# A nanobody interface on a Rhodanobacteraceae diguanylate cyclase

The target is a diguanylate cyclase from Rhodanobacteraceae, or possibly one domain of it, and belongs to the enzyme family that makes the bacterial messenger cyclic di-GMP.

Target sequence: MADHRDLGGSVFVAELERAQAEATTLRSPLSLLVIDIDHFKQINDQHGHAIGDRCLIGFSEQLRHVFAGLGELPARLGGEEFAVLLPGHREAQATLRAEAFRVGLAAAAVVPELPELRIRVSIGVAEFTPERHTGNDAFLIEADRALYRAKYEGRDRVCPASMSRT

The site centers on a helix running from about Ala138 to Tyr152, with the preceding loop and neighboring strands alongside. The binder is a 120-residue nanobody, whose three variable loops are CDR1, CDR2 and CDR3.

Starting design: DVQLVESGGGLVQPGGSLRLSCAASGDIDRFSLMGWYRQAPGKQRELVATISYRGFTDYADSVKGRFTISRDNAKNTVYLQMNSLRPEDTAVYYCNAVEIVGPGEEEDYWGQGTLVTVSS

Predicted complex (target, then binder):
């Protein structure tokens, strides 16, 4: 049985550090998605926690399916919080991938016995820049700020971090 | 309007510890980022630590391993635990919060600062 918690949070932290070091050395692009399921508490309140857990499993399966490329690493950070590491992606490319995922997810029945239940997400996107991301978690914080803006601006959307920088 | 009030500064010997608190006048879930900055006499204000809405933290190299930022949403407070203090940590410490105030617009809020003096 697939466990939605097996997306590997500790593996993600280790790989995030390695990918940043590699991107620095090779001057290669690296992007990060951070993802929240919109109104997940409402799903639990309306359908119960068993259905909510099924949503997390189905969501995790969809995430792994879409982000299956070489070096791409989807991960669950906790609760309804997810991330995807995207080597070889600049912000614009990562934003397009995130948007395709959001639209595809909204069209999918991630809980087959409740085909009317559709999952919406808010997604923050950041591109690694060694000059600005000198601390271990600065890259992750920038993506998280972009996610916060997506939620603030109405949810069900993708916000790149560059829109927050002024 | 947002008010941030720092407390917990004081005089401490090298190797000692202090805990700074930053109490917000409202719900800190409204901030996308909070942090601590410091300004030593004759120096520019520098970043010490940040904490994101979801709790991701980052630290300046000079304090890594010695300082810990944390947040308590129930108390609308952000903390800076400072251990193994050194004379070069002497500064006024400021709390910062970042709020989204419109499409593509962010606003920084600052406290008045709390003085930390590390001296034998």
């Amino acid at each position: 049985m697939a466990d939605h918690r097996d997306l590997g949070g500790s593996v993600f932290v280790a790989e995030l550090e390695r990918a940043q070091a590699e991107a620095t050395t090779l001057r290669s692009p690296l992007s990060l998605l951070v993802i929240d399921i919109d109104h997940f508490k409402q799903i639990n309140d309306q359908h119960g926690h068993a259905i909510g857990d099924r949503c997390l499993i189905g969501f995790s399966e969809q995430l792994r399916h879409v982000f299956a490329g070489l070096g791409e690493l989807p991960a669950r950070l906790g609760g309804e919080e997810f991330a995807v590491l995207l080597p070889g992606h600049r912000e614009a490319q990562a934003t397009l991938r995130a948007e395709a995922f959001r639209v595809g997810l909204a069209a999918a029945a991630v809980v087959p016995e409740l085909p009317e239940l559709r999952i919406r997400v808010s997604i923050g996107v950041a591109e690694f820049t060694p000059e600005r991301h000198t601390g271990n978690d600065a890259f992750l914080i920038e993506a998280d700020r972009a996610l916060y803006r997506a939620k603030y601006e109405g949810r069900d959307r993708v916000c790149p971090a560059s829109m927050s920088r002024t | 309007d947002v008010q941030l009030v720092e407390s917990g500064g004081g005089l401490v010997q090298p190797g000692g510890s202090l805990r700074l608190s930053c109490a917000a006048s409202g719900d800190i879930d409204r901030f996308s980022l909070m942090g601590w900055y410091r300004q030593a006499p004759g120096k520019q204000r520098e970043l010490v630590a940040t904490i994101s809405y979801r709790g991701f933290t980052d630290y300046a190299d000079s304090v890594k391993g010695r300082f810990t930022i944390s947040r308590d949403n129930a108390k609308n407070t952000v903390y800076l635990q400072m251990n193994s203090l050194r004379p070069e940590d002497t500064a006024v410490y400021y709390c910062n919060a970042v709020e989204i105030v419109g499409p593509g617009e962010e606003e920084d809020y600052w406290g008045q600062g709390t003085l930390v003096t590390v001296s034998s």

Both chains are numbered sequentially, without an antibody numbering scheme. All structures and binding outcomes here are computational predictions, and none has been measured.

In the starting model, binder CDR1 lies against target Arg145 and Tyr148. CDR2 spans the helix, the loop and the strands, while CDR3 meets target Arg145, Tyr148, Arg149 and Tyr152. Each candidate carries one or two swaps in the binder and is compared with the best design so far, from which it is made.

## CDR1 and CDR2 along the helix and strands

The first candidate, Asp58His in CDR2, is expected to be a weaker binder. The aspartate rests against target Gly135, Asp137 and Ala138, where the loop enters the helix. With histidine, the complex cannot be modelled reliably, so the new contacts are unknown. A bulkier ring may fit poorly so close to the target backbone.

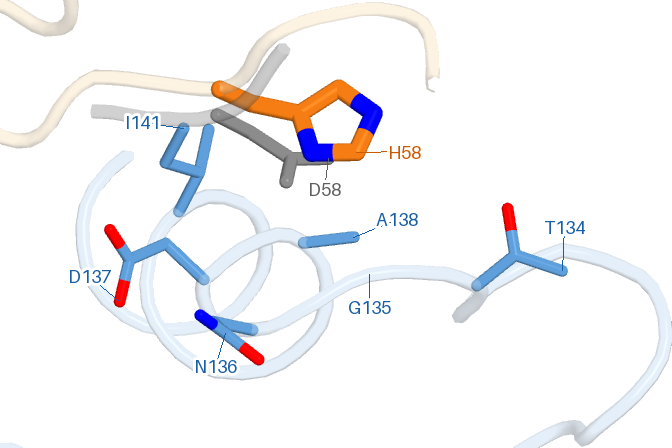
Asp58His near target Gly135, Asn136, Asp137 and Ala138, with the old side chain in gray, the new one in orange and target residues in blue. These views use one predicted model apiece and draw its polar contacts as dashes; the discussion ignores those that don't recur across predictions.

Leu33Tyr, in CDR1, is predicted to impair binding. The leucine lies against target Arg145, and the tyrosine version yields no trustworthy binding arrangement. Aromatic rings often pair well with arginine, but this position may lack room for one.

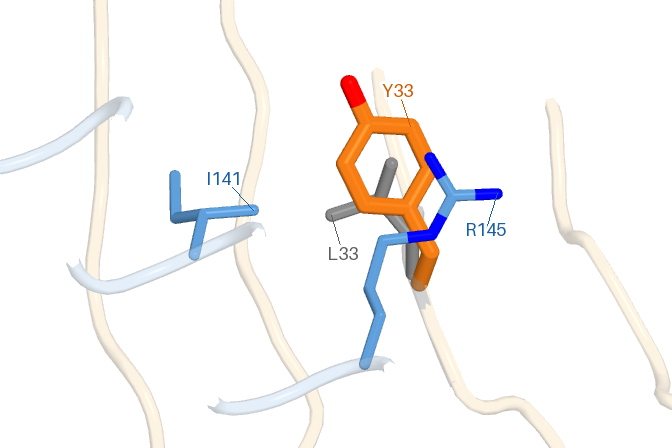
Leu33Tyr with target Ile141 and Arg145.

With Arg54Ile/Asp58Ser, both in CDR2, predicted affinity falls sharply. Binder Arg54 forms salt bridges with target Asp36, Glu81 and Asp144 and also touches Leu147. Isoleucine has neither the charge nor the reach to serve this acidic cluster, and serine shortens the side chain beside the target loop. Losing the arginine is a plausible cause, but the swaps come together and the resulting complex is too uncertain to interpret.

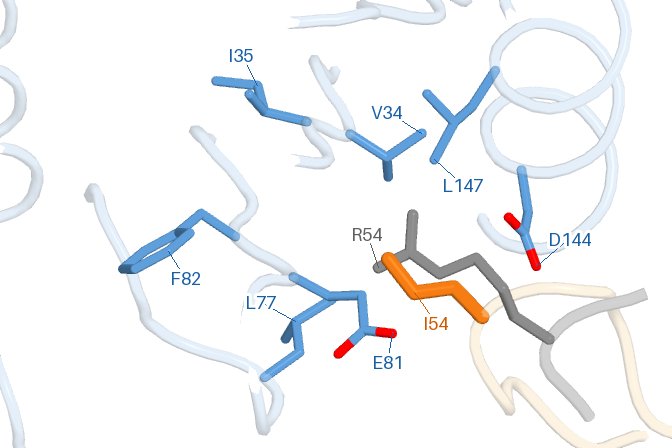
Arg54Ile among target Ile35, Leu77, Glu81, Phe82, Asp144 and Leu147.

## Position 100 and the far end of the helix

Ile100Met, in CDR3, is predicted to improve binding. Both side chains contact target Tyr148, Arg149 and Tyr152, so the gain involves no new partner. Methionine is longer, unbranched and more flexible, which may let it settle more closely against the two rings and the aliphatic part of the arginine. Met100 is carried forward.

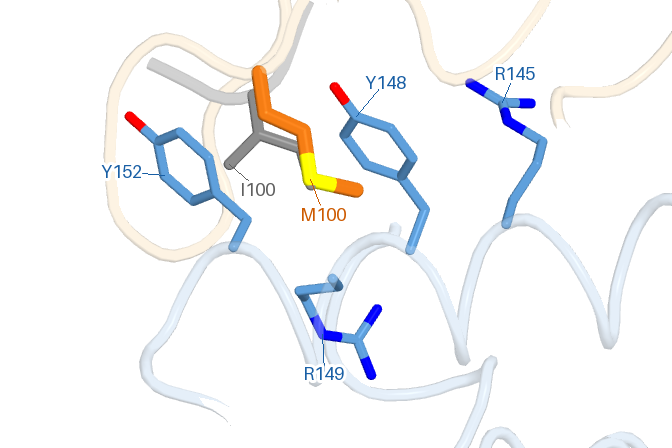
Ile100Met with target Arg145, Tyr148, Arg149 and Tyr152.

## The flanks of CDR2 and CDR3

Tyr59Trp leaves predicted affinity about the same. Neither ring at this CDR2 position keeps a consistent contact with the target. Elsewhere, the backbone of binder Met100 gains a hydrogen bond to target Tyr152, with no evident benefit, and Tyr59 stays.

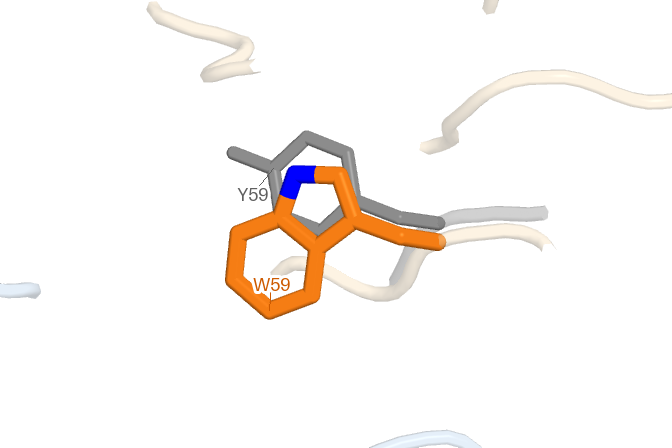
Tyr59Trp, with no target residue close enough to be drawn.

Glu106Tyr, in CDR3, is predicted to destabilize the complex severely. The glutamate forms a salt bridge with target Arg145, which a neutral tyrosine cannot reproduce. No dependable model of the new complex emerges, but the result suggests that this charge pair matters.

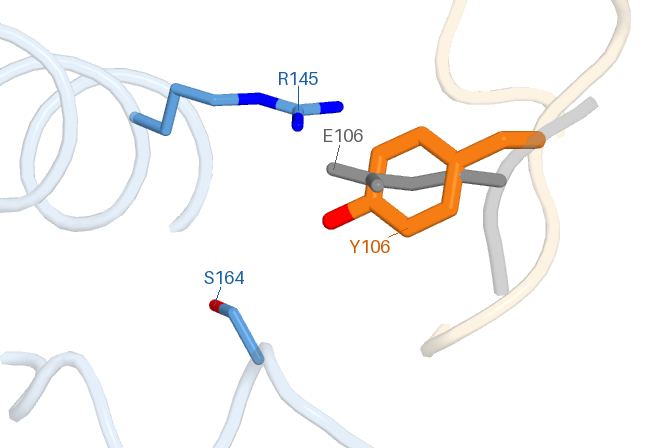
Glu106Tyr with target Arg145 and Ser164.

For Thr57Asn, in CDR2, predicted binding is essentially unchanged. Threonine and asparagine both only graze target Asp137 and Ile141. Exchanging one small polar side chain for another apparently adds nothing here, and the swap is not kept.

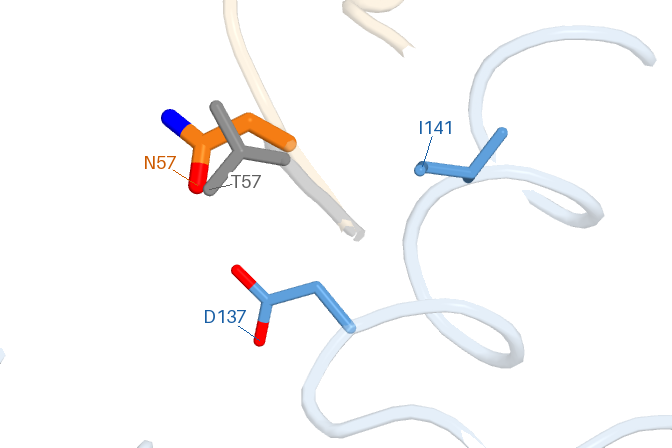
Thr57Asn with target Asp137 and Ile141.

## CDR1 and CDR2 around target Ile141

The CDR2 pair Thr50Gly/Ser52Gly is predicted to diminish binding. Binder Thr50 only brushes target Ile141, whereas Ser52 lies against Ile141 and Asp144 and hydrogen-bonds to the latter. The glycine version has no well-defined placement on the target. Removing the serine hydroxyl and loosening the backbone could each contribute, and the two swaps cannot be separated.

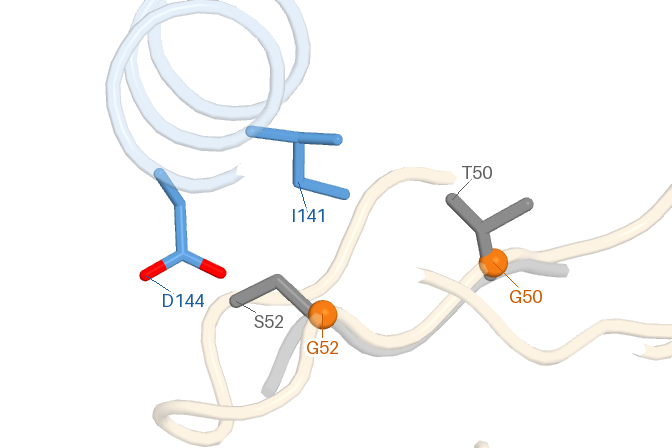
Thr50Gly/Ser52Gly with target Ile141 and Asp144.

Ser32Asp/Leu33Thr, in CDR1, is expected to be a much weaker binder. The original residues contact target Tyr148 and Arg145, respectively, and the candidate gives no reliable structure for comparison. A carboxylate beside the tyrosine ring may be costly to bury, and threonine offers less nonpolar surface than leucine. Either could explain the loss.

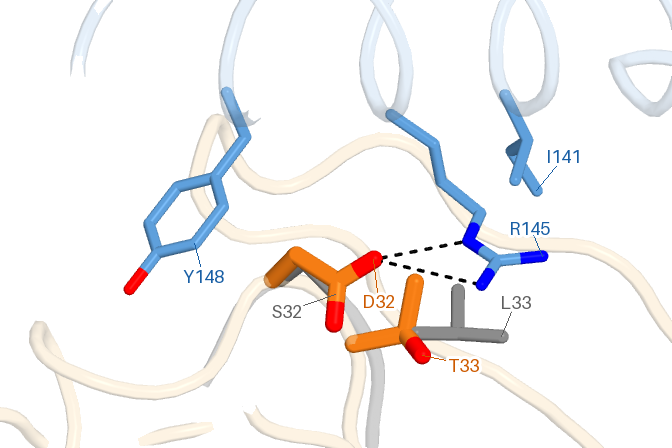
Ser32Asp/Leu33Thr with target Ile141, Arg145 and Tyr148.

Ser32Trp/Thr57Lys is predicted to boost binding greatly. Where the serine touches only target Tyr148, the tryptophan spans Ile141, Arg145 and Tyr148, three side chains along one face of the helix. A broad indole suits this mix of aliphatic, cationic and aromatic surfaces. At binder position 57, a marginal contact gives way to hydrogen bonds with target Asp137. These come from the lysine's backbone, and no salt bridge is seen.

The surrounding contacts also shift. Binder Met100 now reaches target Arg145, while binder Leu33, Ser52 and Asp58 lose their packing against target Arg145, Ile141 and Ala138, respectively. Neither swap can take the credit alone, and both join Met100 in the best design so far.

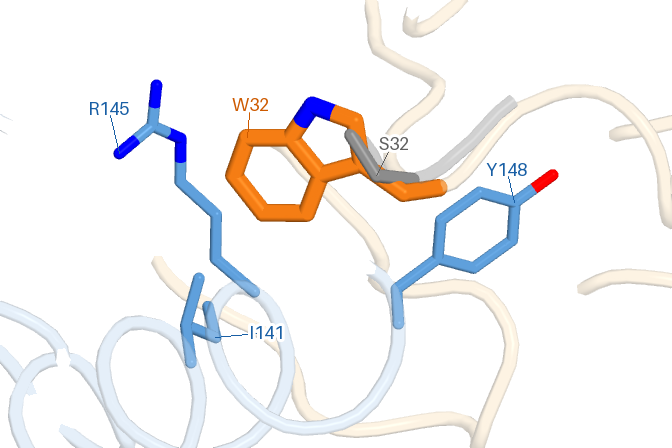
Ser32Trp with target Ile141, Arg145 and Tyr148.

## CDR2 at the target loop

Tyr59Trp, tried again on this background, makes little difference to predicted affinity. The tyrosine now skims target Asn136, and the tryptophan rests against it and forms hydrogen bonds with it, one through the binder backbone. The contacts do not explain why these additions bring no gain. Tyr59 is retained.

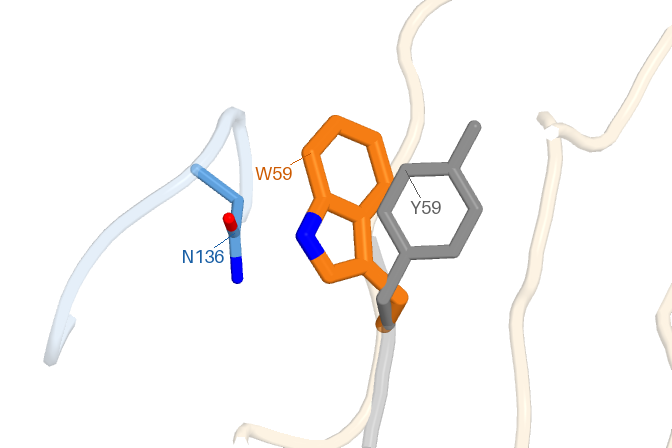
Tyr59Trp with target Asn136.

Predicted affinity falls with Asp58Ser, this time made alone. The aspartate lightly touches target Gly135, Asn136, Asp137, Ala138 and Ile141, while serine keeps only faint contact with Asp137 and Ile141. Since histidine also fares worse, aspartate's particular size and charge may matter. Its carboxylate could be favorably placed near the start of the helix, where backbone amides often attract negative groups.

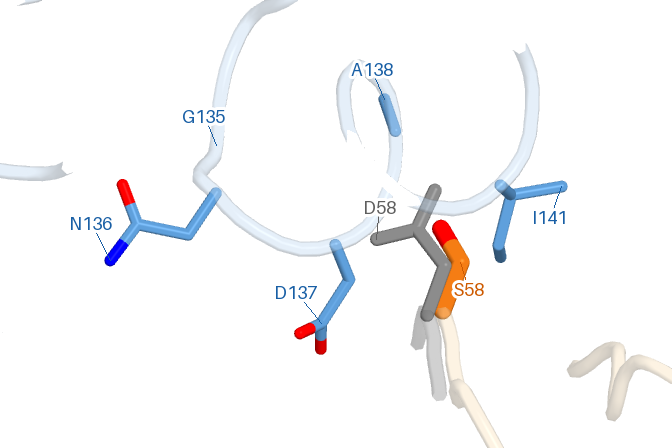
Asp58Ser with target Gly135, Asn136, Asp137, Ala138 and Ile141.

## The helix face around target Tyr148

Asp29Arg, in CDR1, is expected to bind about as well as the best design so far. The backbone hydrogen bond from position 29 to target Tyr148 fades to a glancing contact, while binder Asp58 regains its packing against target Ala138. Tolerance of a charge reversal suggests that this side chain contributes little. The swap is not adopted.

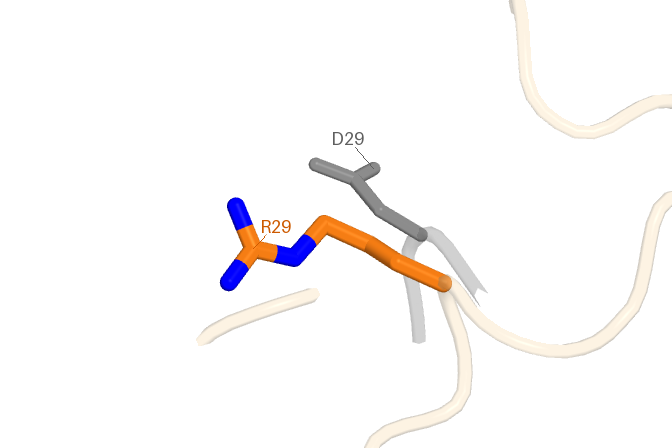
Asp29Arg, with no target residue near enough to appear.

Trp32Ser/Asp58Asn is predicted to impair binding substantially. Back as serine, position 32 keeps target Tyr148 but gives up Ile141 and Arg145, and binder Met100 also loses Arg145. Asn58 settles against target Ala138, and binder Leu33 and Ser52 recover their earlier contacts with target Arg145 and Ile141. The large loss despite retaining Lys57 is consistent with an important role for the tryptophan, although removing the charge at position 58 may share the responsibility.

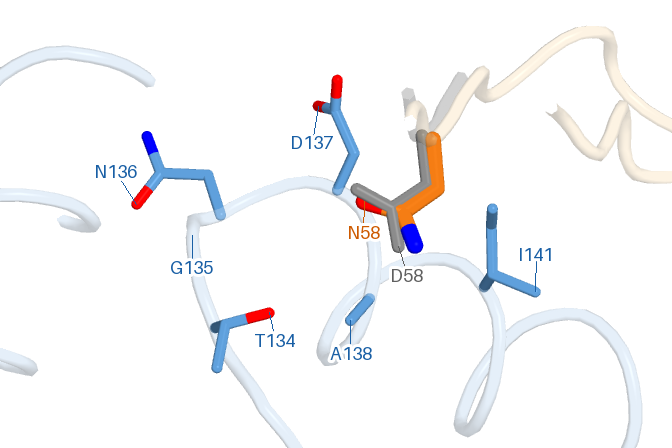
Asp58Asn with target Gly135, Asn136, Asp137, Ala138 and Ile141.

Met100Val gives a steep drop in predicted affinity. Methionine contacts target Arg145, Tyr148, Arg149 and Tyr152, whereas valine reaches only the two tyrosines. The backbone hydrogen bond from binder Asp29 to target Tyr148 also disappears. With methionine favored over both isoleucine and valine, this patch appears to suit a long, flexible side chain better than a shorter, branched one.

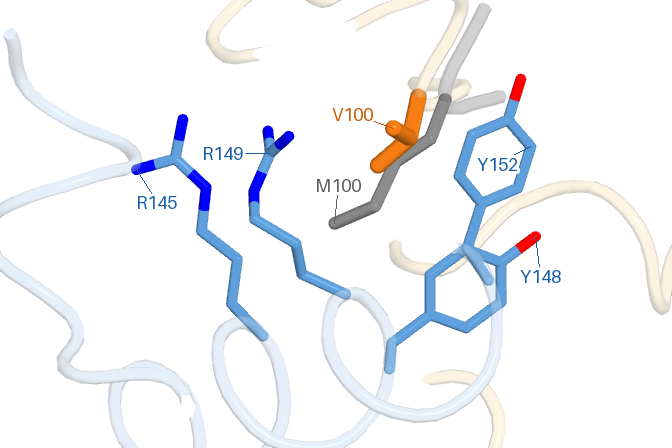
Met100Val with target Arg145, Tyr148, Arg149 and Tyr152.

## Charged patches on either side of the helix

Arg54Gln is predicted to destabilize the complex. Glutamine hydrogen-bonds to target Asp36, still contacts Glu81 and Asp144, and preserves the backbone hydrogen bond to Asp144. However, all three salt bridges are gone, as is the contact with target Leu147. A neutral polar group seems to be only a partial substitute for a long cation in this acidic cluster, which also fits the earlier result with isoleucine.

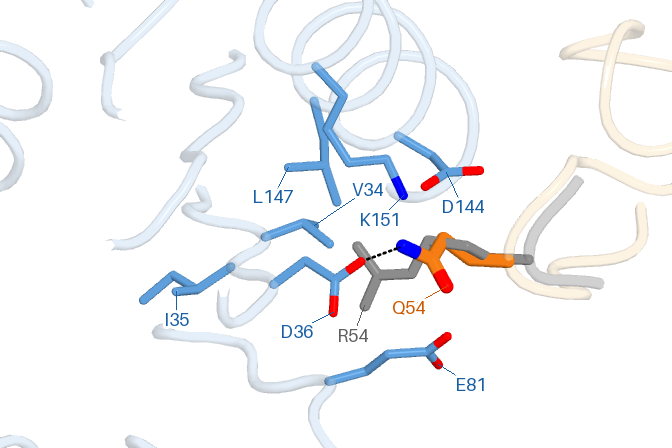
Arg54Gln with target Asp36, Glu81, Asp144 and Leu147.

The Asp29Trp/Glu106Leu candidate is expected to be a far weaker binder. Trp29 has no lasting contact with the target, and Leu106 touches target Arg145 but cannot form the salt bridge. Binder Met100 loses its contact with Arg145 while gaining a backbone hydrogen bond to target Tyr148. Because position 29 tolerates arginine and tyrosine at 106 is strongly disfavored, the missing glutamate is the likelier cause, though a cost from Trp29 is not excluded.

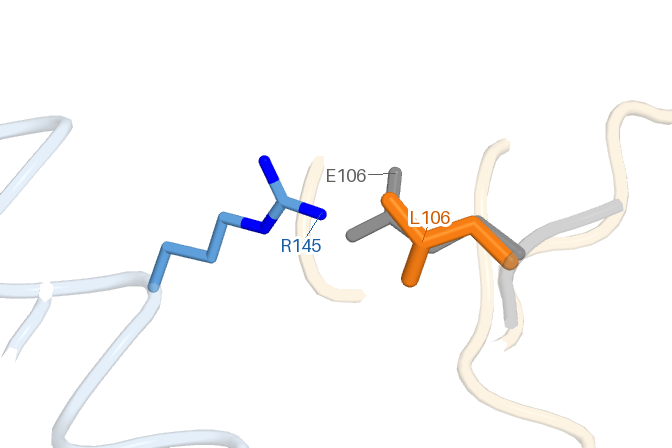
Glu106Leu with target Arg145.

## Position 53 against the helix

With Tyr53Phe, in CDR2, predicted affinity rises. The tyrosine lies against target Asp144 and Tyr148, and phenylalanine keeps both while adding Leu147 and Lys151. Next door, binder Arg54 gains hydrogen bonds to the backbone of target Ile35 and Phe82. Removing the hydroxyl may let the ring sit closer to the nonpolar parts of the helix and allow the arginine to seat more fully. Phe53 is kept.

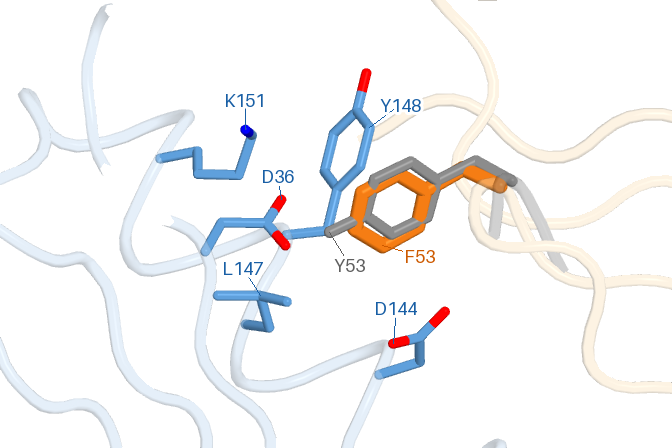
Tyr53Phe with target Asp36, Asp144, Leu147, Tyr148 and Lys151.

## The resulting complex

The best design overall carries Ser32Trp/Tyr53Phe/Thr57Lys/Ile100Met. It is expected to be a much stronger binder than the starting design, and its interface is modelled with confidence.

Final design: DVQLVESGGGLVQPGGSLRLSCAASGDIDRFWLMGWYRQAPGKQRELVATISFRGFKDYADSVKGRFTISRDNAKNTVYLQMNSLRPEDTAVYYCNAVEMVGPGEEEDYWGQGTLVTVSS

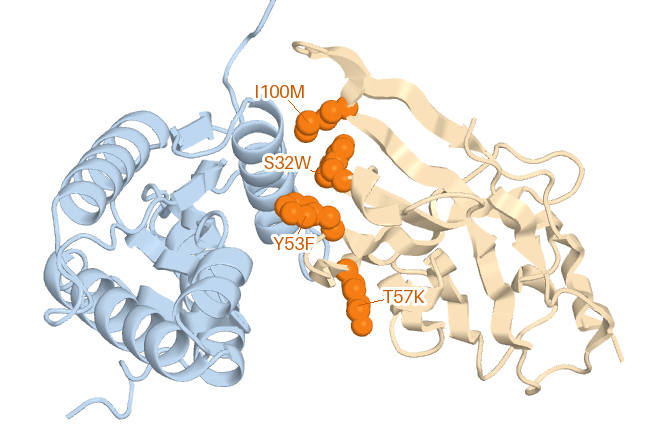
The whole final complex, with the target in pale blue, the binder in pale orange and the side chains that differ from the start as orange spheres.

## What the predictions favor at this site

The predictions favor broad nonpolar coverage of the target helix. Binder Trp32 spans target Ile141, Arg145 and Tyr148, although its benefit is seen only together with Lys57. Position 53 prefers phenylalanine to tyrosine beside target Leu147 and Tyr148, and position 100 prefers a long, flexible methionine across target Arg145, Tyr148, Arg149 and Tyr152. Binder Phe56, which is never varied, covers target Leu77, Leu140 and Asp144.

They also favor complementary charges on either side: arginine at binder position 54 for target Asp36, Glu81 and Asp144, and glutamate at 106 for target Arg145. Aspartate is the preferred residue among those tried at 58, beside the target loop. Hydrogen bonds complete the modelled interface, running from binder Ser52 to target Asp144, from the Lys57 backbone to target Asp137, and from the backbones of binder Asp29 and Arg30 to target Tyr148.

The predictions argue against neutralizing position 54 or 106, replacing Asp58, shortening position 100 or putting tyrosine at 33. The pairs Thr50Gly/Ser52Gly and Ser32Asp/Leu33Thr are also disfavored. Arginine at 29 and tryptophan at 59 are tolerated without helping, and the latter shows that extra contacts at the rim need not raise predicted affinity.